Engineer: The target is antibiotic biosynthesis monooxygenase from Rhodobacterales: MYVVTVSLTAVAGRAAELRAVLAENAARSVADEPGCRRFDVCETEGAPGRFFLYELYDDRAAFDSHLATPHYAVFRDRSAALVQDKEVQTHVLDPR

The starting nanobody, numbered sequentially along its chain, is: QVQLVESGGGLVQAGDSLTLSCAASGRTFLIDAMGWFRQHPGKEREFVASIIRVTGSTYYADSVKGRFTISRDDVKNMVYLQMNSLKPEDTAVYYCAADRFPTIGRRSDEYDYWGQGTQVTVSS

The two are predicted to dock like this:
């Protein structure tokens, strides 16, 4: 399985807006994408406005499909002015 | 935060090859998509090619498929466009673009950062 992790820092004063946009994208991703198994949105303890996303997909093609969805396009448009910093990483989930 | 500088443009003849380079500097770890657009005189910028940083997935406009190749060098923070079998119709200003989000990247409004452009002229 394919894992995507994202760290985001909201623009000062915009954390509540970013939280809402992240939550909507997460909910739509799980609901509408057969290849999205999990999409967790975390706010970092002790660091208001800092978020961590854990996204789980069937494979890389499923993540590529996520990027083509209408709800991802909405997320990208609404979040463009809300995000100060972002880091994206990809991983292969260790079988257990 | 991110600066993009294109190089490698010039005047060539139809059938020639040319390699464009784009050097990214500044906070380059923020970039998750890079691409090339081109602008013909009097027209809007059109998509040429893109690459998603974290997956390596590439996308091409139909008009350049099989002739152009996008690639990157993560160590040097460079993106390249290899242009083969050039045609007079490929004459344009070529722009490097980058964005902080992973994106398929076919539309110009998906990119926040832009280079100054490099002229490619293909004579018949």
């Amino acid at each position: 399985m394919y894992v995507v992790t994202v760290s985001l820092t909201a623009v000062a004063g915009r954390a509540a807006e970013l939280r809402a946009v992240l939550a909507e994208n997460a909910a739509r991703s799980v609901a509408d994408e057969p290849g999205c198994r999990r999409f967790d949105v975390c706010e970092t303890e002790g660091a208001p406005g800092r978020f961590f996303l854990y996204e789980l997909y069937d494979d890389r093609a499923a993540f590529d499909s996520h990027l083509a969805t209408p709800h991802y396009a909405v997320f990208r448009d609404r979040s463009a002015a809300l995000v100060q910093d972002k880091e994206v990483q990809t991983h292969v989930l260790d079988p257990r | 935060q991110v600066q993009l500088v294109e190089s490698g443009g010039g005047l060539v003849q139809a059938g020639d090859s040319l390699t464009l380079s784009c050097a990214a500097s500044g906070r380059t770890f923020l970039i998750d998509a890079m691409g090339w657009f081109r602008q013909h005189p009097g027209k809007e910028r059109e998509f040429v090619a893109s690459i998603i940083r974290v997956t390596g997935s590439t996308y091409y406009a139909d008009s350049v498929k099989g002739r152009f190749t996008i690639s990157r060098d993560d160590v040097k923070n460079m993106v390249y466009l290899q242009m083969n079998s050039l045609k007079p119709e490929d004459t344009a200003v070529y722009y490097c673009a980058a964005d902080r989000f992973p994106t398929i990247g076919r539309r110009s409004d998906e990119y926040d950062y832009w280079g100054q452009g490099t002229q490619v002229t293909v004579s018949s």

Analyst: All structures and effects here are model predictions, untested by experiment.

Engineer: What does Phe101Leu do in the binder's CDR3 loop?

Analyst: Predicted affinity falls. Phe101 rests against the target's Phe75, Arg76, Val83 and Lys86, and with leucine the complex cannot be placed reliably. The site probably needs a larger or aromatic side chain, so Phe101 stays.

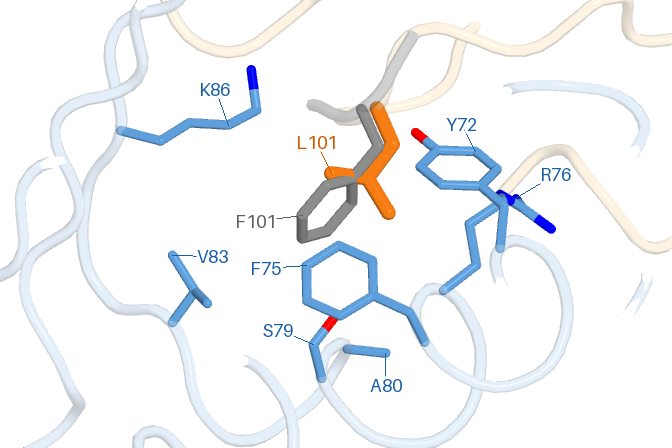
Phe101Leu, with the old side chain gray, the new one orange, and target residues including Phe75, Arg76 and Lys86 blue. In every panel, a dashed line is a polar contact in that particular model; the text goes by what most predictions agree on, which may be fewer bonds.

Engineer: And Arg100Phe, next door?

Analyst: The calculation disfavors it. Arg100 hydrogen-bonds to the target backbone at Ala80 and Val83, while its own backbone bonds to Lys86. The variant has no dependable binding geometry, leaving the cause unclear, and is dropped.

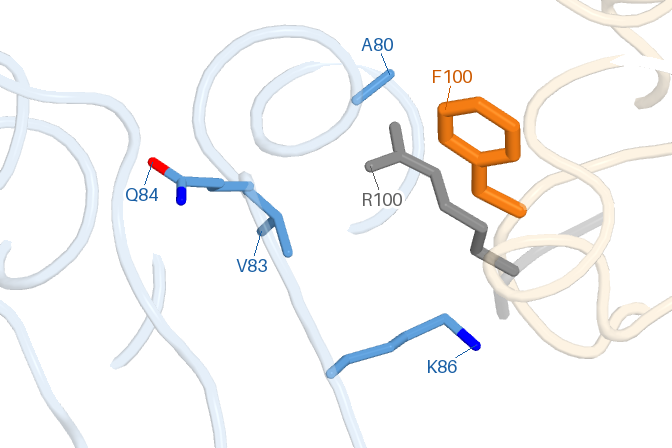
Arg100Phe beside target Ala80, Val83 and Lys86.

Engineer: What about Phe29His in CDR1 with Asp99Glu in CDR3?

Analyst: This is a better predicted binder and becomes the baseline. Phe29 has no lasting target contact, whereas histidine hydrogen-bonds to target Asp85. Residue 99 only grazes target Arg76 either way. A polar partner for Asp85 plausibly helps, but neither mutation can be credited alone.

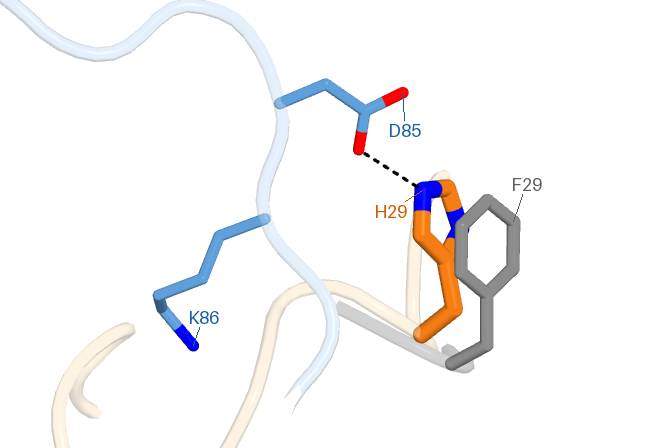
Phe29His with target Asp85 and Lys86.

Engineer: How does Val54Pro in CDR2 fare?

Analyst: Predicted affinity increases, so it is carried forward. Proline keeps the contact with target Val88 and the backbone hydrogen bond to Thr90, although packing against Thr90 goes, as does binder Ser57's bond to target Asp64. The contacts don't explain the gain; the rigid ring may steady the loop.

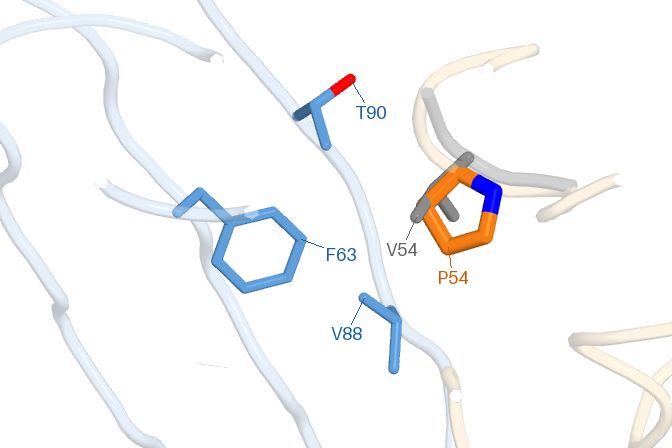
Val54Pro near target Phe63, Val88 and Thr90.

Engineer: What happens with Pro54Gln at that same position?

Analyst: It is predicted to impair binding, and proline stays. Glutamine lies against target Val88 and Thr90, and binder Pro102 now reaches Val88, but the backbone bond to Thr90 disappears. Loop geometry may matter more here than added contact.

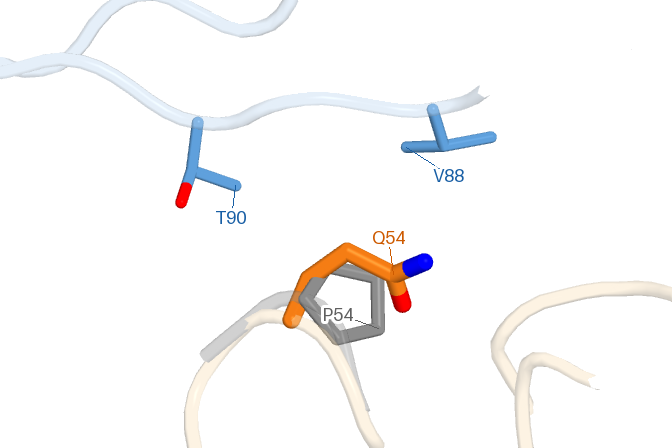
Pro54Gln beside target Val88 and Thr90.

Engineer: And Ser57Pro, further along CDR2?

Analyst: Predicted affinity falls sharply, so serine remains. Ser57 only brushes target Arg60 and Asp64, yet proline leaves the binder without a reliable placement. Proline restricts the backbone and removes its amide hydrogen, which this part of the loop may not tolerate.

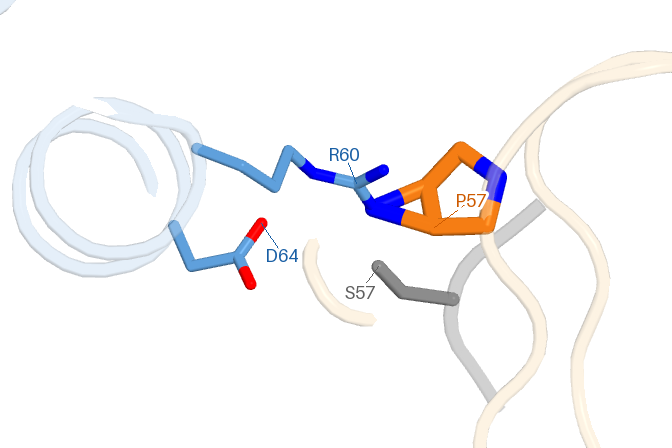
Ser57Pro near target Arg60 and Asp64.

Engineer: What does Phe101Trp do in CDR3?

Analyst: It is favored by the calculation and joins the baseline. Tryptophan retains target Phe75, Arg76 and Lys86, leaves Ser79, and reaches Val6, Leu8 and Val88. The larger ring seems to fill a hydrophobic pocket between helix and strands, consistent with leucine's poorer showing. Elsewhere, binder Glu110 gains a backbone bond to target Arg76, and binder Ile104 leaves target Ala68.

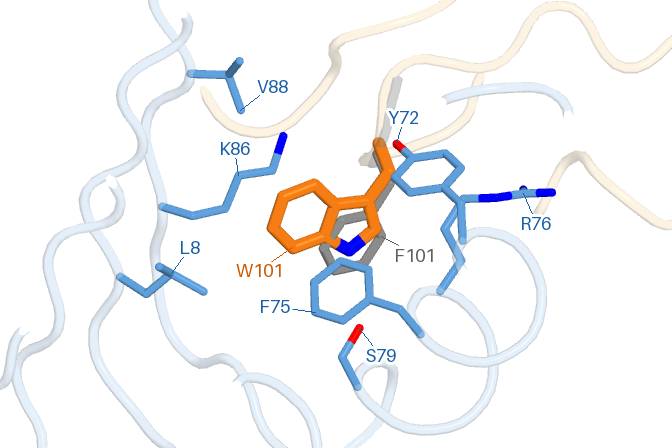
Phe101Trp among target Leu8, Phe75, Arg76, Lys86 and Val88.

Engineer: How about Arg100Leu beside it?

Analyst: Predicted affinity is essentially unchanged, so arginine stays. Leucine gives up the hydrogen bond to target Ala80 but keeps the backbone bond to Lys86, which binder Leu30 now also leans against. The arginine side chain appears dispensable in this baseline.

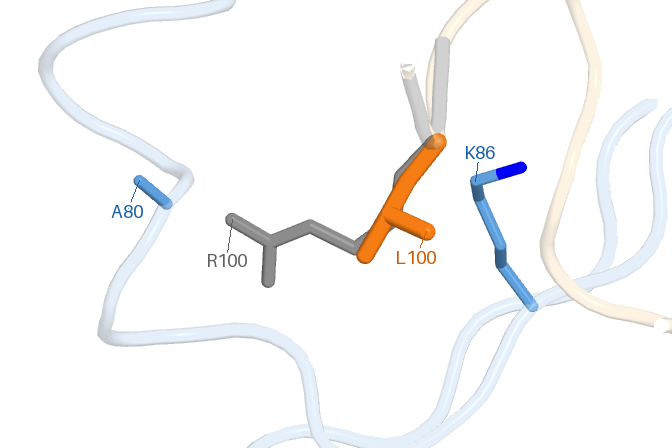
Arg100Leu with target Ala80 and Lys86.

Engineer: What comes of Leu30Tyr in CDR1 plus Pro54Met in CDR2?

Analyst: The variant is a poorer predicted binder and is set aside. Tyrosine adds packing against target Lys86 and methionine against Thr90, both keeping their backbone bonds, while binder Glu110 loses its backbone bond to target Arg76. Losing proline's rigidity could contribute, but the effects cannot be separated.

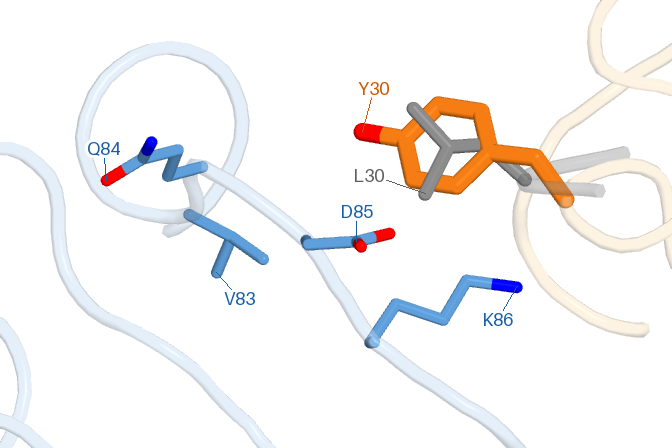
Leu30Tyr alongside target Asp85 and Lys86.

Engineer: And Ile52Phe with Thr55Gln, both in CDR2?

Analyst: Predicted affinity decreases, and neither is kept. Residue 52 shifts from grazing target Leu67 to grazing Arg60. Glutamine bonds to target Tyr2 and touches Arg60, but forfeits threonine's backbone bond to Arg60 and its contact with Phe63. Binder Trp101 also loses target Val6. The larger residues may unseat the loop.

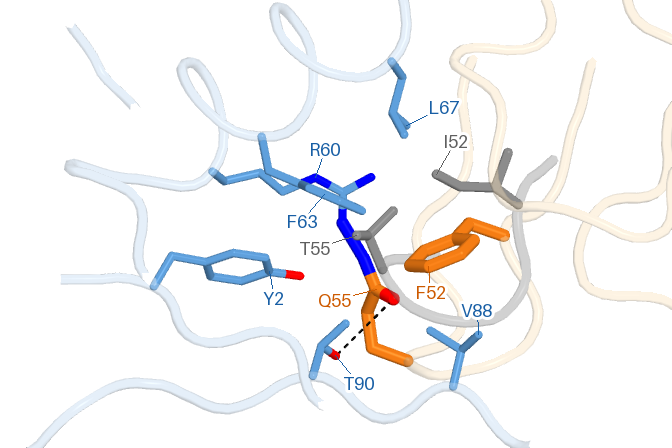
Thr55Gln and Ile52Phe with target Tyr2, Arg60, Phe63 and Leu67.

Engineer: What about Thr55Arg alone?

Analyst: It is disfavored by the calculation, so threonine stays. Arginine puts a positive charge near target Arg60, probably causing repulsion, and loses the backbone bond there and the Phe63 contact. Binder Asp32, Pro54 and Glu110 also lose interactions with target Val88, Thr90 and Arg76, respectively.

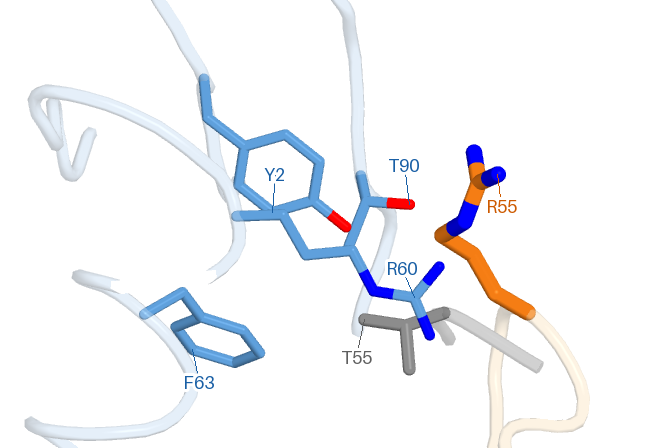
Thr55Arg near target Arg60 and Phe63.

Engineer: How does Thr103Ile in CDR3 compare?

Analyst: Predicted affinity rises, making this the baseline. Threonine scarcely reaches target Arg76, whereas isoleucine settles against it, plausibly along the nonpolar stretch of its side chain. That apparently outweighs losing binder Glu110's backbone bond to the same residue.

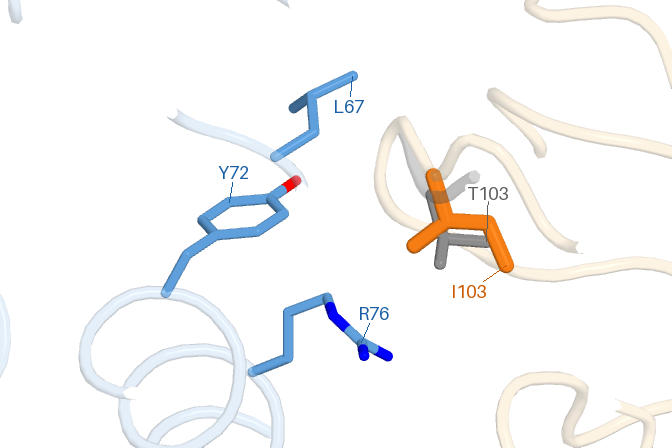
Thr103Ile with target Leu67, Tyr72 and Arg76.

Engineer: What if Ile52Phe in CDR2 comes with Ile103Leu in CDR3?

Analyst: That is a far poorer predicted binder, and both are discarded. Leucine still contacts target Arg76. Phenylalanine presses against target Arg60, Phe63 and Thr90, but binder Arg53, Pro54 and Thr55 lose their hydrogen bonds to Val88, Thr90 and Arg60. The ring may wedge CDR2 out of position, though leucine could share the blame.

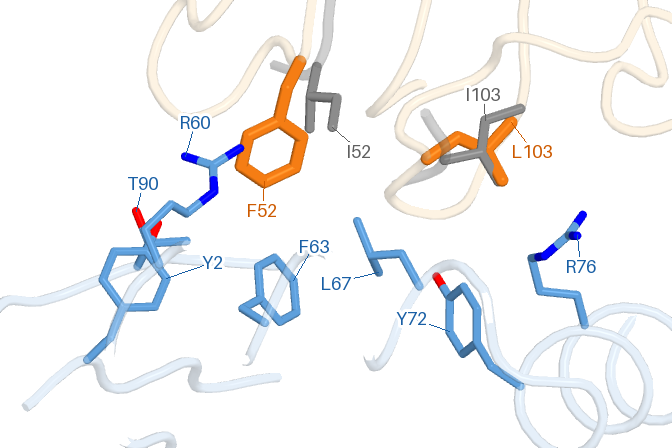
Ile52Phe and Ile103Leu among target Arg60, Phe63, Arg76 and Thr90.

Engineer: And Ser57Leu in CDR2 with Pro102Leu in CDR3?

Analyst: The calculation strongly disfavors the pair, so the baseline holds. Leu57 meets target Arg60, and Leu102 adds Phe63 to proline's contacts. However, binder Arg27 loses its bond to target Gln84, and binder Asp32 and Arg53 lose their interactions with Val88. Local bulk seems to cost fit elsewhere.

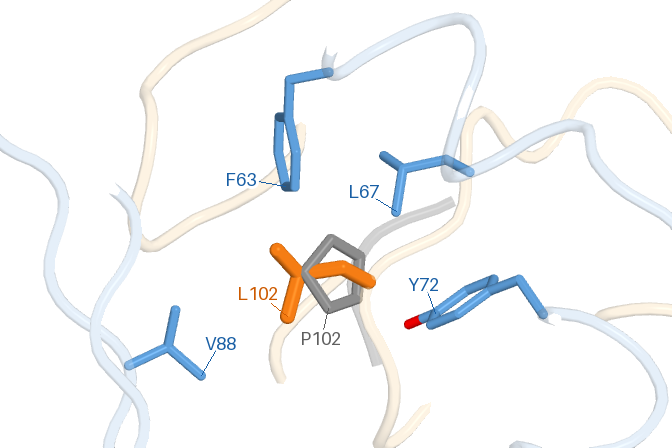
Pro102Leu with target Phe63, Leu67, Tyr72 and Val88.

Engineer: What about Asp32Ser in CDR1 with Ser57Asn in CDR2?

Analyst: Predicted affinity decreases greatly, and neither carries forward. Serine reduces the salt bridge with target Lys86 to a hydrogen bond and loses Val88. Asparagine bonds to target Arg60, but binder Thr55's bond there disappears, as do binder Arg53's and Trp101's links to Val88. Lost charge pairing, a disturbed CDR2 or both could be responsible.

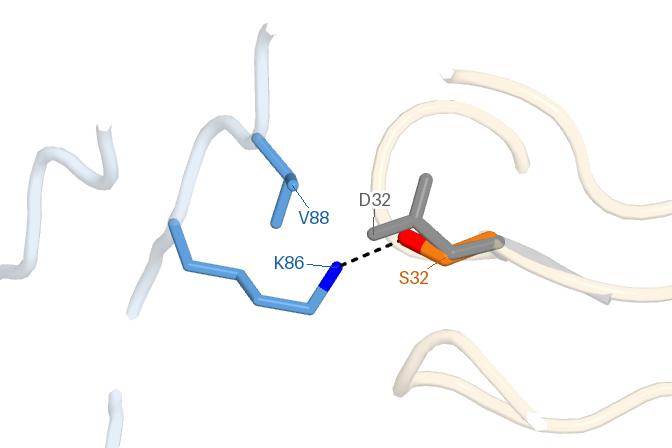
Asp32Ser beside target Lys86 and Val88.

Engineer: How do Thr55Glu in CDR2 and Ile104Trp in CDR3 do together?

Analyst: They are predicted to impair binding severely and are dropped. Glutamate forms a salt bridge with target Arg60 and bonds to Tyr2, while tryptophan makes fuller contact with Leu67. Yet CDR2's hydrogen bonds involving backbone atoms, to target Arg60, Val88 and Thr90, vanish. Complementary charge apparently cannot compensate in this pair.

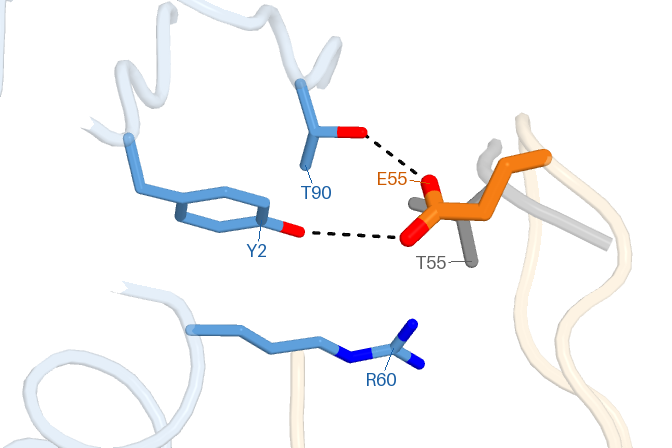
Thr55Glu near target Tyr2, Arg60 and Thr90, with the old binder laid onto the new pose.

Engineer: What does Ile52Gly do in CDR2?

Analyst: Predicted affinity falls steeply, so isoleucine stays. Ile52 only skims target Leu67, and glycine makes no lasting contact. Binder Thr55 loses its Arg60 bond and Phe63 contact, although binder Ile104 gains target Asp64 and Leu67. Ile52 probably supports the loop's shape.

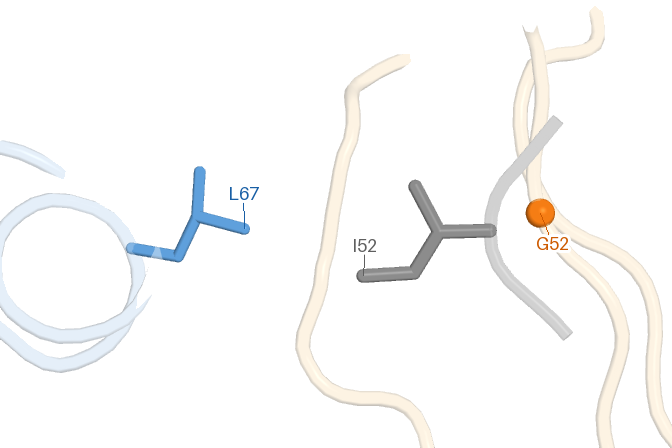
Ile52Gly near target Leu67.

Engineer: And Arg100Tyr in CDR3?

Analyst: Predicted binding is about the same, and the baseline stands. Tyrosine loses the contacts with target Ala80 but preserves the backbone bond to Lys86, as leucine does. An aromatic ring is therefore tolerated here, and phenylalanine's result may reflect the earlier baseline.

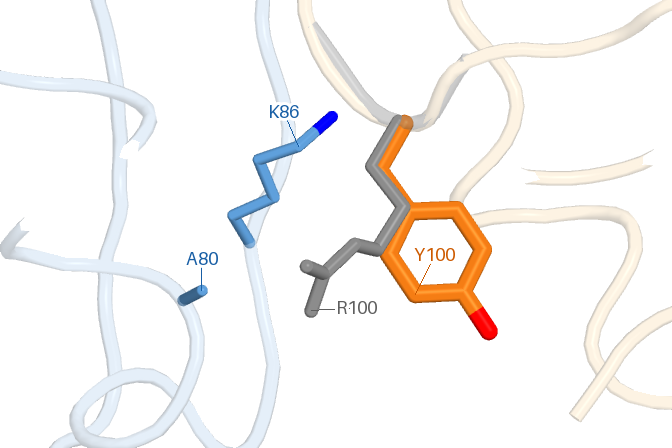
Arg100Tyr beside target Ala80 and Lys86.

Engineer: What about Glu110Gln, also in CDR3?

Analyst: Predicted affinity holds level, so glutamate remains. Glu110 has only a marginal contact with target Arg76, and glutamine makes a backbone bond to it. The negative charge seems to add little.

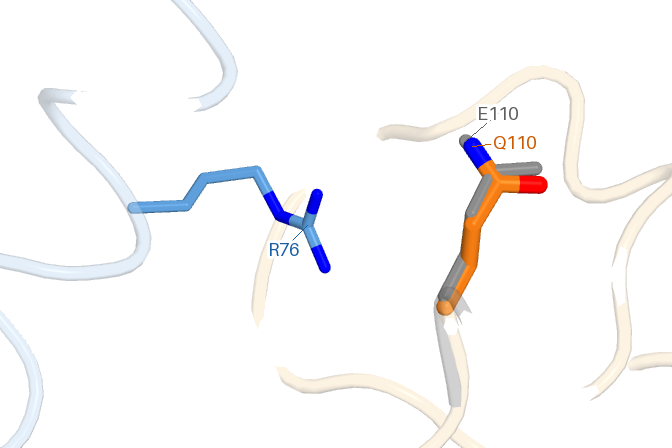
Glu110Gln with target Arg76.

Engineer: Which design is best overall?

Analyst: The one carrying Phe29His, Val54Pro, Asp99Glu, Phe101Trp and Thr103Ile. It is a far better predicted binder than the start, with a confidently modelled interface: QVQLVESGGGLVQAGDSLTLSCAASGRTHLIDAMGWFRQHPGKEREFVASIIRPTGSTYYADSVKGRFTISRDDVKNMVYLQMNSLKPEDTAVYYCAAERWPIIGRRSDEYDYWGQGTQVTVSS

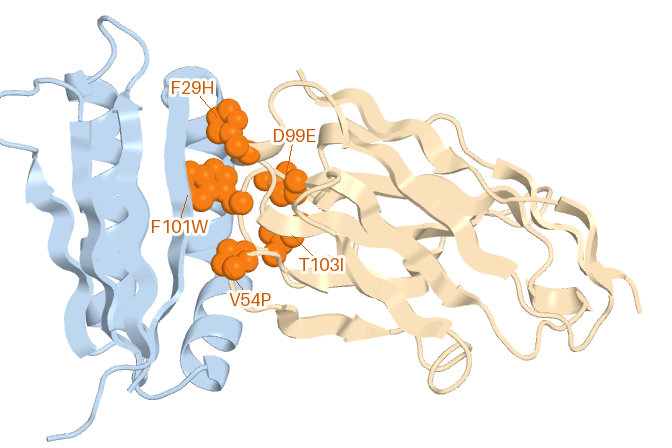
The final complex, with the target pale blue, the binder pale orange and the mutated side chains as orange spheres.

Engineer: What does this target want from a binder?

Analyst: In CDR3, the predictions favor a large aromatic at 101, reaching target Val6, Leu8 and Phe75, and hydrophobic isoleucine at 103 against Arg76. In the best design, binder Glu99 also forms a salt bridge with Arg76, and binder Pro102 meets Leu67, Tyr72 and Val88. Positions 100 and 110 tolerate some change.

In CDR1, they favor polar partners for a target strand, His29 for Asp85 and Asp32 for Lys86, though that evidence comes from paired mutations. In CDR2, they favor Ile52, rigid Pro54, and small Thr55 and Ser57, which appear to position the loop's hydrogen bonds to target Arg60, Val88 and Thr90.

They disfavor shrinking 101, glycine at 52, proline at 57 and positive charge at 55. Variants that gain side-chain contacts at the expense of those CDR2 hydrogen bonds are consistently poorer predicted binders.